A phenylalanine sits among tyrosines and leucines on the helical surface of our target, a DUF4364 domain-containing protein from the TACK group. The binder facing it is an antibody Fv. Every structure and binding effect described here is computed, and none has been measured.

The target sequence is: MIKKRTYLDIIAEILSAASVNEGVKKTHIMYRVNLSYNQLHYYLNFLTELNLLETVELSKSKVYKITSKGKEFLKEYEKIGKILTKSST

The starting design is: VH: EVQLVESGGGLVKPGGSLRLSCAASGFTFILYIMHWVRQAPGKGLEWVSSIFPTPVLIYYADSVKGRFTISRDNSGNSLFLQMNSLRVEDTAVYYCARLDVPDYGDGFALLFDNWGQGTLVTVSS VL: QSVLTQTPSASGTPGQRVTISCSGSRSNFNTPNLYWFQQFPGAAPQLLIYRATERASGVPARFSGSKSDTSASLAISGLRSEDEAHYYCAALKIKNLALVFGGGTKVTVL

Co-folded model of the target and the binder:
Amino acid sequence: MIKKRTYLDIIAEILSAASVNEGVKKTHIMYRVNLSYNQLHYYLNFLTELNLLETVELSKSKVYKITSKGKEFLKEYEKIGKILTKSST
Amino acid sequence: EVQLVESGGGLVKPGGSLRLSCAASGFTFILYIMHWVRQAPGKGLEWVSSIFPTPVLIYYADSVKGRFTISRDNSGNSLFLQMNSLRVEDTAVYYCARLDVPDYGDGFALLFDNWGQGTLVTVSS
Amino acid sequence: QSVLTQTPSASGTPGQRVTISCSGSRSNFNTPNLYWFQQFPGAAPQLLIYRATERASGVPARFSGSKSDTSASLAISGLRSEDEAHYYCAALKIKNLALVFGGGTKVTVL
């Protein structure tokens, strides 16, 4: 059975999707992370307030980029995954 | 049966140090944002420090910055508060609290749904 | 200091409605993360209300919360002697995960 993603898993997927040098549009994040529009909006605001993501205004659009703090988060997230995998196996 | 149990409180002179512990059980500790909150005798509640499951997000109240250090051991299900350069005004009951992140509507909520019973720190000459 | 202001006390007789207020700056209330905690003497705080209006699990329906742009209220309808406690409002600031507390309101049941 496929287990439901935790909020940490979703954060990590969003940050990974935003690890592109030019940034990504929110609709690309929604598709790649499989989020509803309202879930996407909630997580993007949360991550931006925490400075794990930043916004970049490009002429007629807004893109999201991972910050250096967000990259640190992803590295530490892998350690959490290792601990959780050992506990559940 | 979520449980949070603080320990390590006691009597200490000004300028001294104490290390508080919070042992967690009954939930997957590594998934939760954790907090220390204190209450001076006869006074209100005061936030002290917060830590994310990933220890890259750590925050302190201005009154304790540079003197207190929050940490966690995710494999050992424990939260810590190292308190150095203690002052009389640090006298309080210290609570650990978890922040749950359940689904709510189209996003999630942030709930302080479980608190420990506290450990008393007394700073006195 | 940027704190939430609560009336220091409130009282009522059993069966009455008691309302507690909590006021502050727009920045403290420009968030859905608003709480009410109940604290009995010698005990840890317990969550009553989150998101300004939602009752926590196991909280009786006689407790209700409301919010405006700069204030929040907790109402206790059908007041009971077991409701005698201190009540704290709080706001969580996501930017630094700081929990800003009000000064507390002692509710006395006459």

Numbering runs sequentially along each chain, rather than by an antibody scheme. Binder residues carry a VH or VL label, and unlabelled residues belong to the target.

That phenylalanine is F46. At the start it meets VH F52 in CDR-H2, VH F108 and VH L110 in CDR-H3, and VL I94 in CDR-L3. CDR-H2 also reaches the helix carrying K69, F73 and E76, while CDR-H1 lies against T6, Y7 and the I80 to L84 stretch. Each round makes several swaps in the baseline, the best design so far.

## Round 1

What does VH P55->R/Y59->M do?

Prediction: the variant binds about as tightly as the baseline, which stays. Both positions lie at the edge of the CDR-H2 footprint. The proline only grazes E76, and although arginine could pair with that acid, it finds no steady partner here. Methionine brushes L50 as lightly as the tyrosine does.

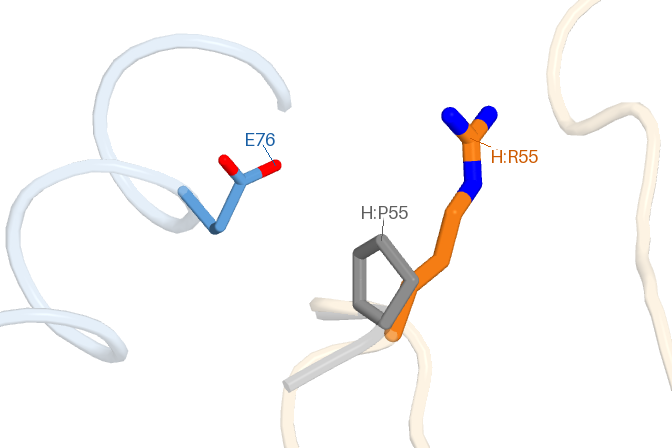
VH P55->R beside E76, with the old side chain gray, the new one orange and the target blue. These views use one predicted model apiece and draw its polar contacts as dashes; the text counts only contacts that most of the models share.

## Round 2

How does VH L31->V/V56->E/D106->Q fare?

Prediction: it binds much more weakly, and no reliable pose emerges. In the baseline, VH L31 rests on T6 and L84, and VH V56 lies against K69, E72 and F73. Valine shortens the first side chain, while glutamate puts a charge beside an acid and an aromatic ring. Either could hurt. VH D106 only skims N38 and Q39.

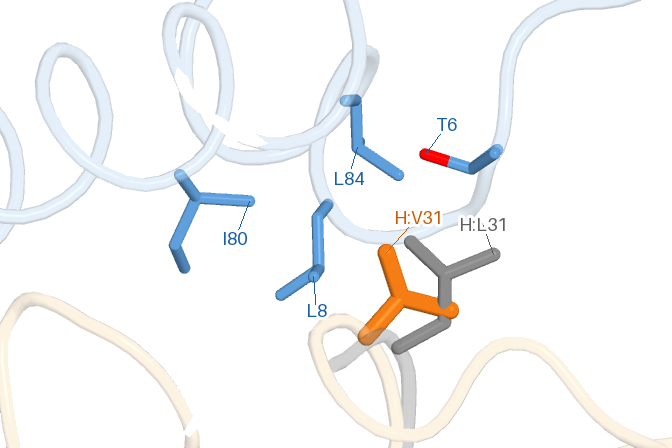
VH L31->V overlaid on the baseline pose, with T6, L8, I80 and L84.

## Round 3

What about VH T54->P/G107->N?

Prediction: much weaker binding, without a dependable pose. VH T54 normally nestles against F73, E76 and I80, and proline would remove its hydroxyl and constrain the CDR-H2 backbone. VH G107 hardly reaches Y42, but glycine permits backbone angles that CDR-H3 may need. Altered loop shape is a plausible cause.

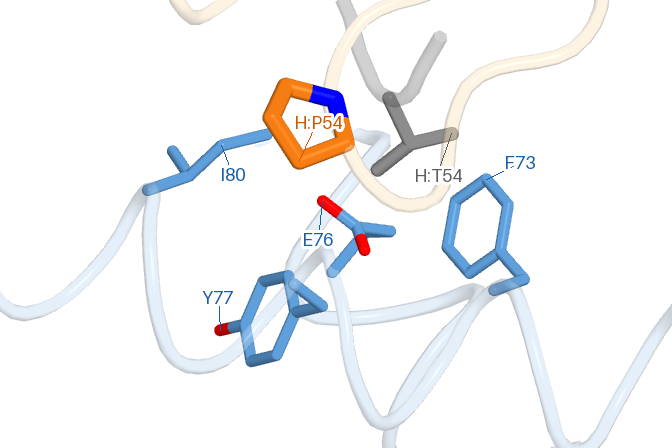
VH T54->P overlaid on the baseline pose, among F73, E76, Y77 and I80.

## Round 4

What follows from VH F52->L/V101->A/L110->M?

Prediction: this design binds far more weakly and has no convincing placement on the target. The swaps remove the VH F52 ring from F46, L50 and F73, trim the valine resting on Y7, and put a more flexible chain next to F46. All remain nonpolar, which suggests that shape matters as well as greasiness.

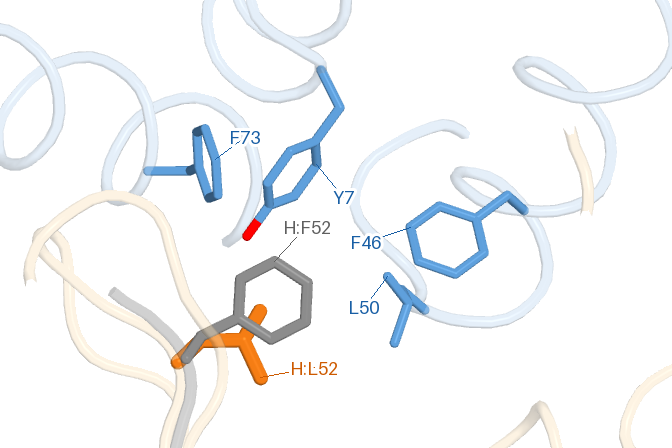
VH F52->L overlaid on the baseline pose, near Y7, F46, L50 and F73.

## Round 5

What happens with VH L110->Q/VL K95->R?

Prediction: the Fv binds much more weakly, in a different pose. Leucine at VH 110 covers F46, whereas the polar glutamine holds no steady contact. VL 95 goes from grazing E49 to grazing N34, reflecting the shift. Losing nonpolar cover for F46 is a reasonable suspect.

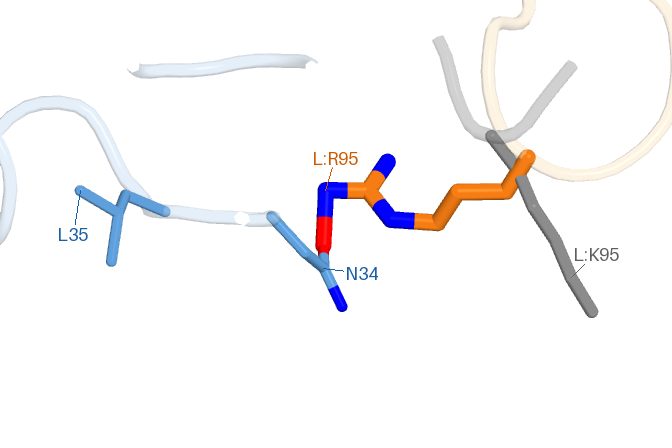
VL K95->R near N34 and L35, with the old binder overlaid on the new pose.

## Round 6

Where does VH F52->I/V101->Y lead?

Prediction: to far weaker binding, with the pose left uncertain. Branched isoleucine cannot offer the flat face that VH F52 presents to F46, L50 and F73. Meanwhile, tyrosine may crowd the spot beside Y7 where valine fits. As in round 4, both positions change together, so their effects cannot be separated.

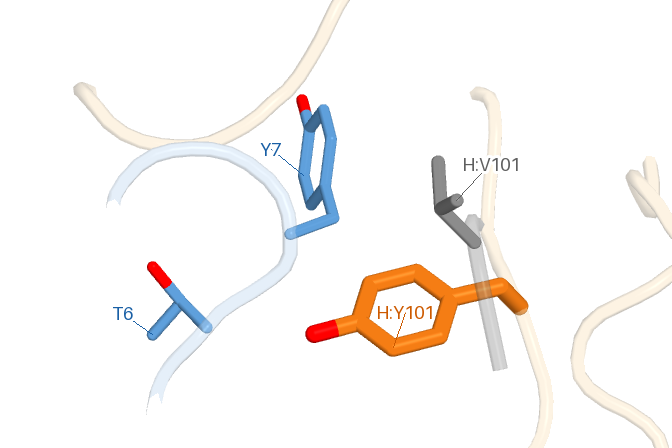
VH V101->Y overlaid on the baseline pose, beside T6 and Y7.

## Round 7

How does CDR-H3 respond to VH D103->Q/F108->Y?

Prediction: the design binds much more weakly. VH F108 touches Y42, Y43 and F46, but tyrosine keeps only Y43, perhaps because its hydroxyl forces the ring to shift. Glutamine at VH 103 gives up a negative charge and a faint contact with K4. Elsewhere, VH L31 slips off T6.

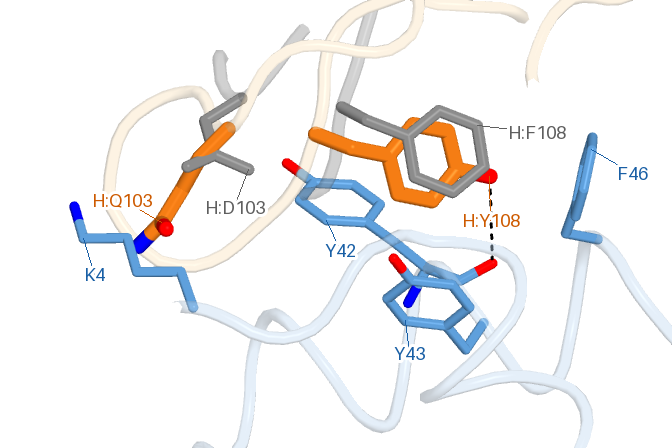
VH F108->Y/D103->Q with K4, Y42, Y43 and F46.

## Round 8

What comes of VH I30->V/D100->G?

Prediction: the variant binds more tightly, and both swaps enter the baseline. The smaller valine in CDR-H1 keeps I80 and L84 but lets go of I83. VH 100 has no steady target contact before or after. These contacts do not explain the gain, though glycine might let CDR-H3 settle differently.

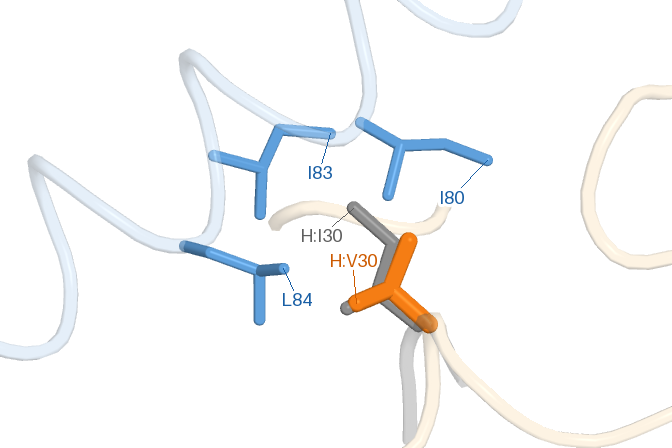
VH I30->V next to I80, I83 and L84.

## Round 9

What is the effect of VH T54->L/D106->E/VL I94->L?

Prediction: it binds more weakly than the new baseline. Leucine at VH 54 adds Y77 to its neighbours, and VH P55 now rests on E76. However, VL 94 and VH F52 both lose L50. The longer acid at VH 106 trades hydrogen bonds with N38 and the Q39 backbone for one with S36. The losses seem to outweigh the added packing.

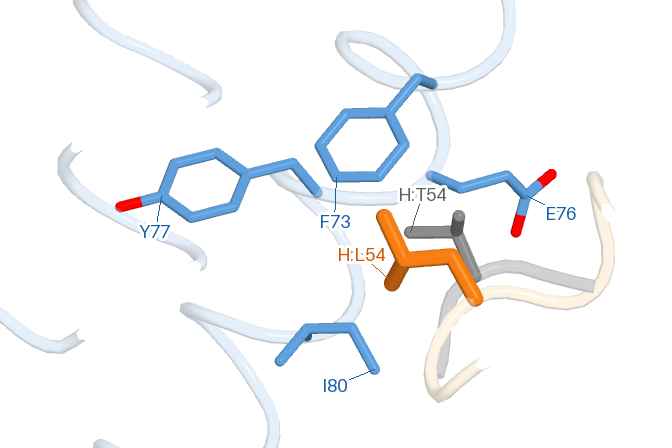
VH T54->L among F73, E76, Y77 and I80.

## Round 10

How about VH V30->L/F52->M/VL L97->E?

Prediction: binding is far weaker, and no trustworthy pose is found. Methionine replaces the ring that, in this baseline, spans L8, F46, L50 and F73. Glutamate puts a charge where VL L97 lies on L50, a poor match for a hydrocarbon surface. Leucine also adds bulk beside I80 and L84. Any of these could contribute.

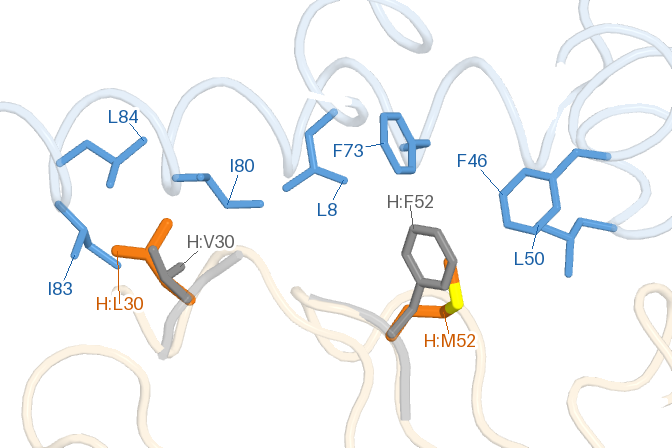
VH F52->M/V30->L overlaid on the baseline pose, with L8, F46, L50, F73, I80 and L84.

## Round 11

What does VH L31->F/G107->Y bring?

Prediction: the Fv binds more weakly. Phenylalanine keeps T6 and the backbone hydrogen bond to Y7, while exchanging L8 for L84. The new tyrosine leans on Y42, which glycine scarcely reaches, and VH Y104 picks up K4. The contacts give no clear reason for the drop, although the larger side chains may strain their loops.

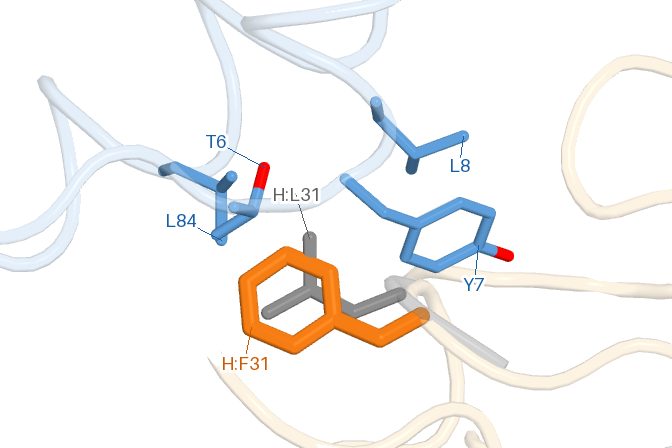
VH L31->F with T6, Y7, L8 and L84.

## Round 12

What happens with VH P55->R/P102->V/VL L92->F?

Prediction: this combination binds more tightly and becomes the baseline. Arginine turns a glancing contact with E76 into a salt bridge, despite the like charge of K79 nearby. Neither VH 102 nor VL 92 holds a steady target contact, before or after, but VH D103 gains a salt bridge to K4, possibly because its neighbour is no longer a rigid proline. The same arginine makes no bridge in round 1, so its value probably depends on the surrounding sequence.

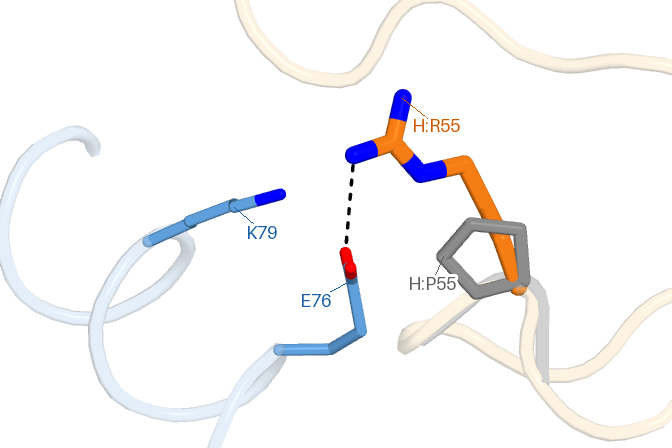
VH P55->R with E76 and K79.

## Round 13

How does VH L110->R/VL R51->H turn out?

Prediction: it binds more weakly. Like glutamine in round 5, arginine fails to keep the leucine's contact with F46. Histidine in CDR-L2 drops a marginal touch on Y42. CDR-H2 loosens too: VH F52 leaves L50, VH T54 leaves I80, and VH V56 loses its backbone hydrogen bond to K69.

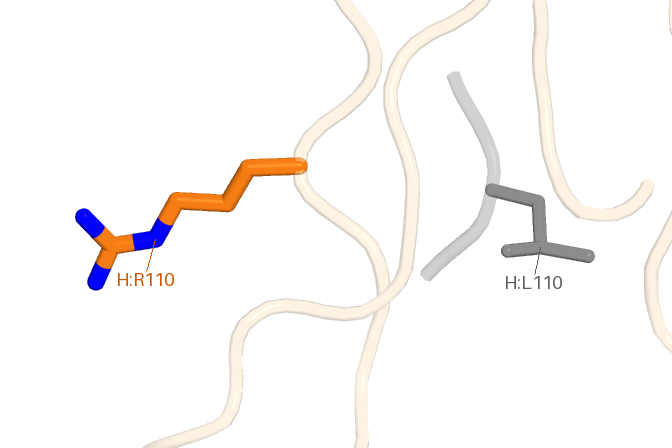
VH L110->R, with the old binder overlaid on the new pose and no target residue close enough to draw.

## Round 14

What do we get from VH T54->V/R55->K/L57->Y?

Prediction: a design that binds much more weakly. Valine loses I80, and lysine does not sustain the E76 salt bridge. Tyrosine gives up L50, though it reaches F73 and hydrogen-bonds to the K69 backbone. Next door, VH V56 comes away from K69 and F73. VH F108 gains a backbone hydrogen bond to Y42, which apparently cannot offset the disturbed CDR-H2.

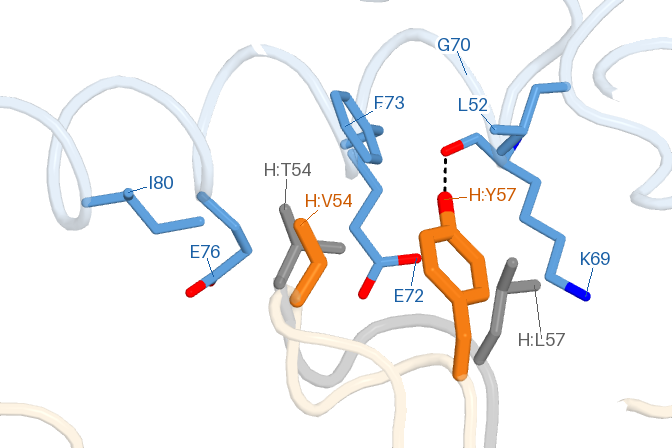
VH L57->Y/T54->V with L52, K69, F73, E76 and I80.

## Round 15

What results from VH V30->I/V56->T/L57->F?

Prediction: the variant binds far more weakly. Restoring isoleucine at VH 30 recovers I83. Threonine, similar in shape to valine but polar, keeps only E72, losing F73, E76 and K69, backbone hydrogen bond included. Phenylalanine at VH 57 misses L50, just as tyrosine does, suggesting that a ring sits poorly there.

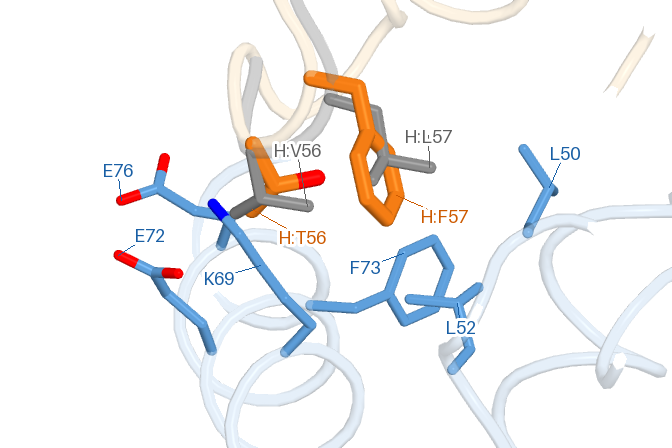
VH V56->T/L57->F with L50, L52, K69, E72, F73 and E76.

## The resulting design

The best design comes from round 12 and carries VH I30->V/P55->R/D100->G/P102->V/VL L92->F. It is predicted to bind much more tightly than the start, with a confidently modelled interface.

Its sequence is: VH: EVQLVESGGGLVKPGGSLRLSCAASGFTFVLYIMHWVRQAPGKGLEWVSSIFPTRVLIYYADSVKGRFTISRDNSGNSLFLQMNSLRVEDTAVYYCARLGVVDYGDGFALLFDNWGQGTLVTVSS VL: QSVLTQTPSASGTPGQRVTISCSGSRSNFNTPNLYWFQQFPGAAPQLLIYRATERASGVPARFSGSKSDTSASLAISGLRSEDEAHYYCAAFKIKNLALVFGGGTKVTVL

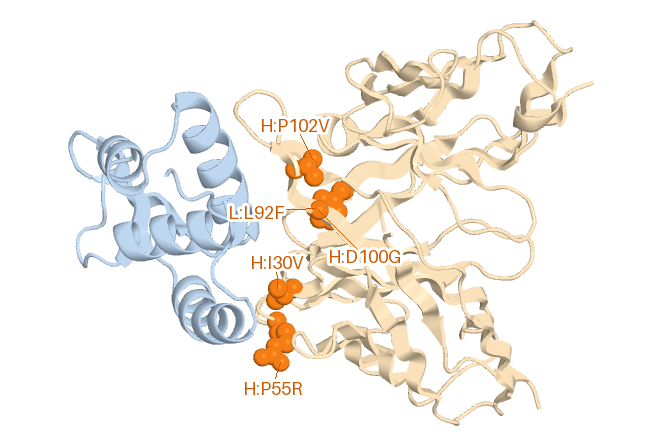
The final complex, with the target pale blue, the binder pale orange and side chains that differ from the start as orange spheres.

## What this target wants

The predictions favor a closely fitted nonpolar centre over F46, L50 and F73. That means phenylalanine at VH 52 and VH 108, with aliphatic side chains at VH L110, VL I94 and VL L97. Along CDR-H2, compact VH T54 and VH V56 follow the target helix, the valine's backbone bonds to K69, and VH L57 reaches L50. Modest nonpolar residues at VH V30, VH L31 and VH V101 cover I80, L84, L8 and Y7.

At the rim, the favored design pairs VH R55 with E76 and VH D103 with K4, and hydrogen-bonds VH D106 to N38. Positions without steady target contact deserve attention too, since both predicted gains include swaps at such sites.

The predictions argue against removing the VH F52 ring, adding a hydroxyl to VH F108, placing polar or charged groups at VH 56 or VH 110, and putting aromatics at VH 57. Extra bulk that reaches new target residues is no guarantee of tighter predicted binding. Because every round combines swaps, these preferences are inferences, firmest where a pattern repeats.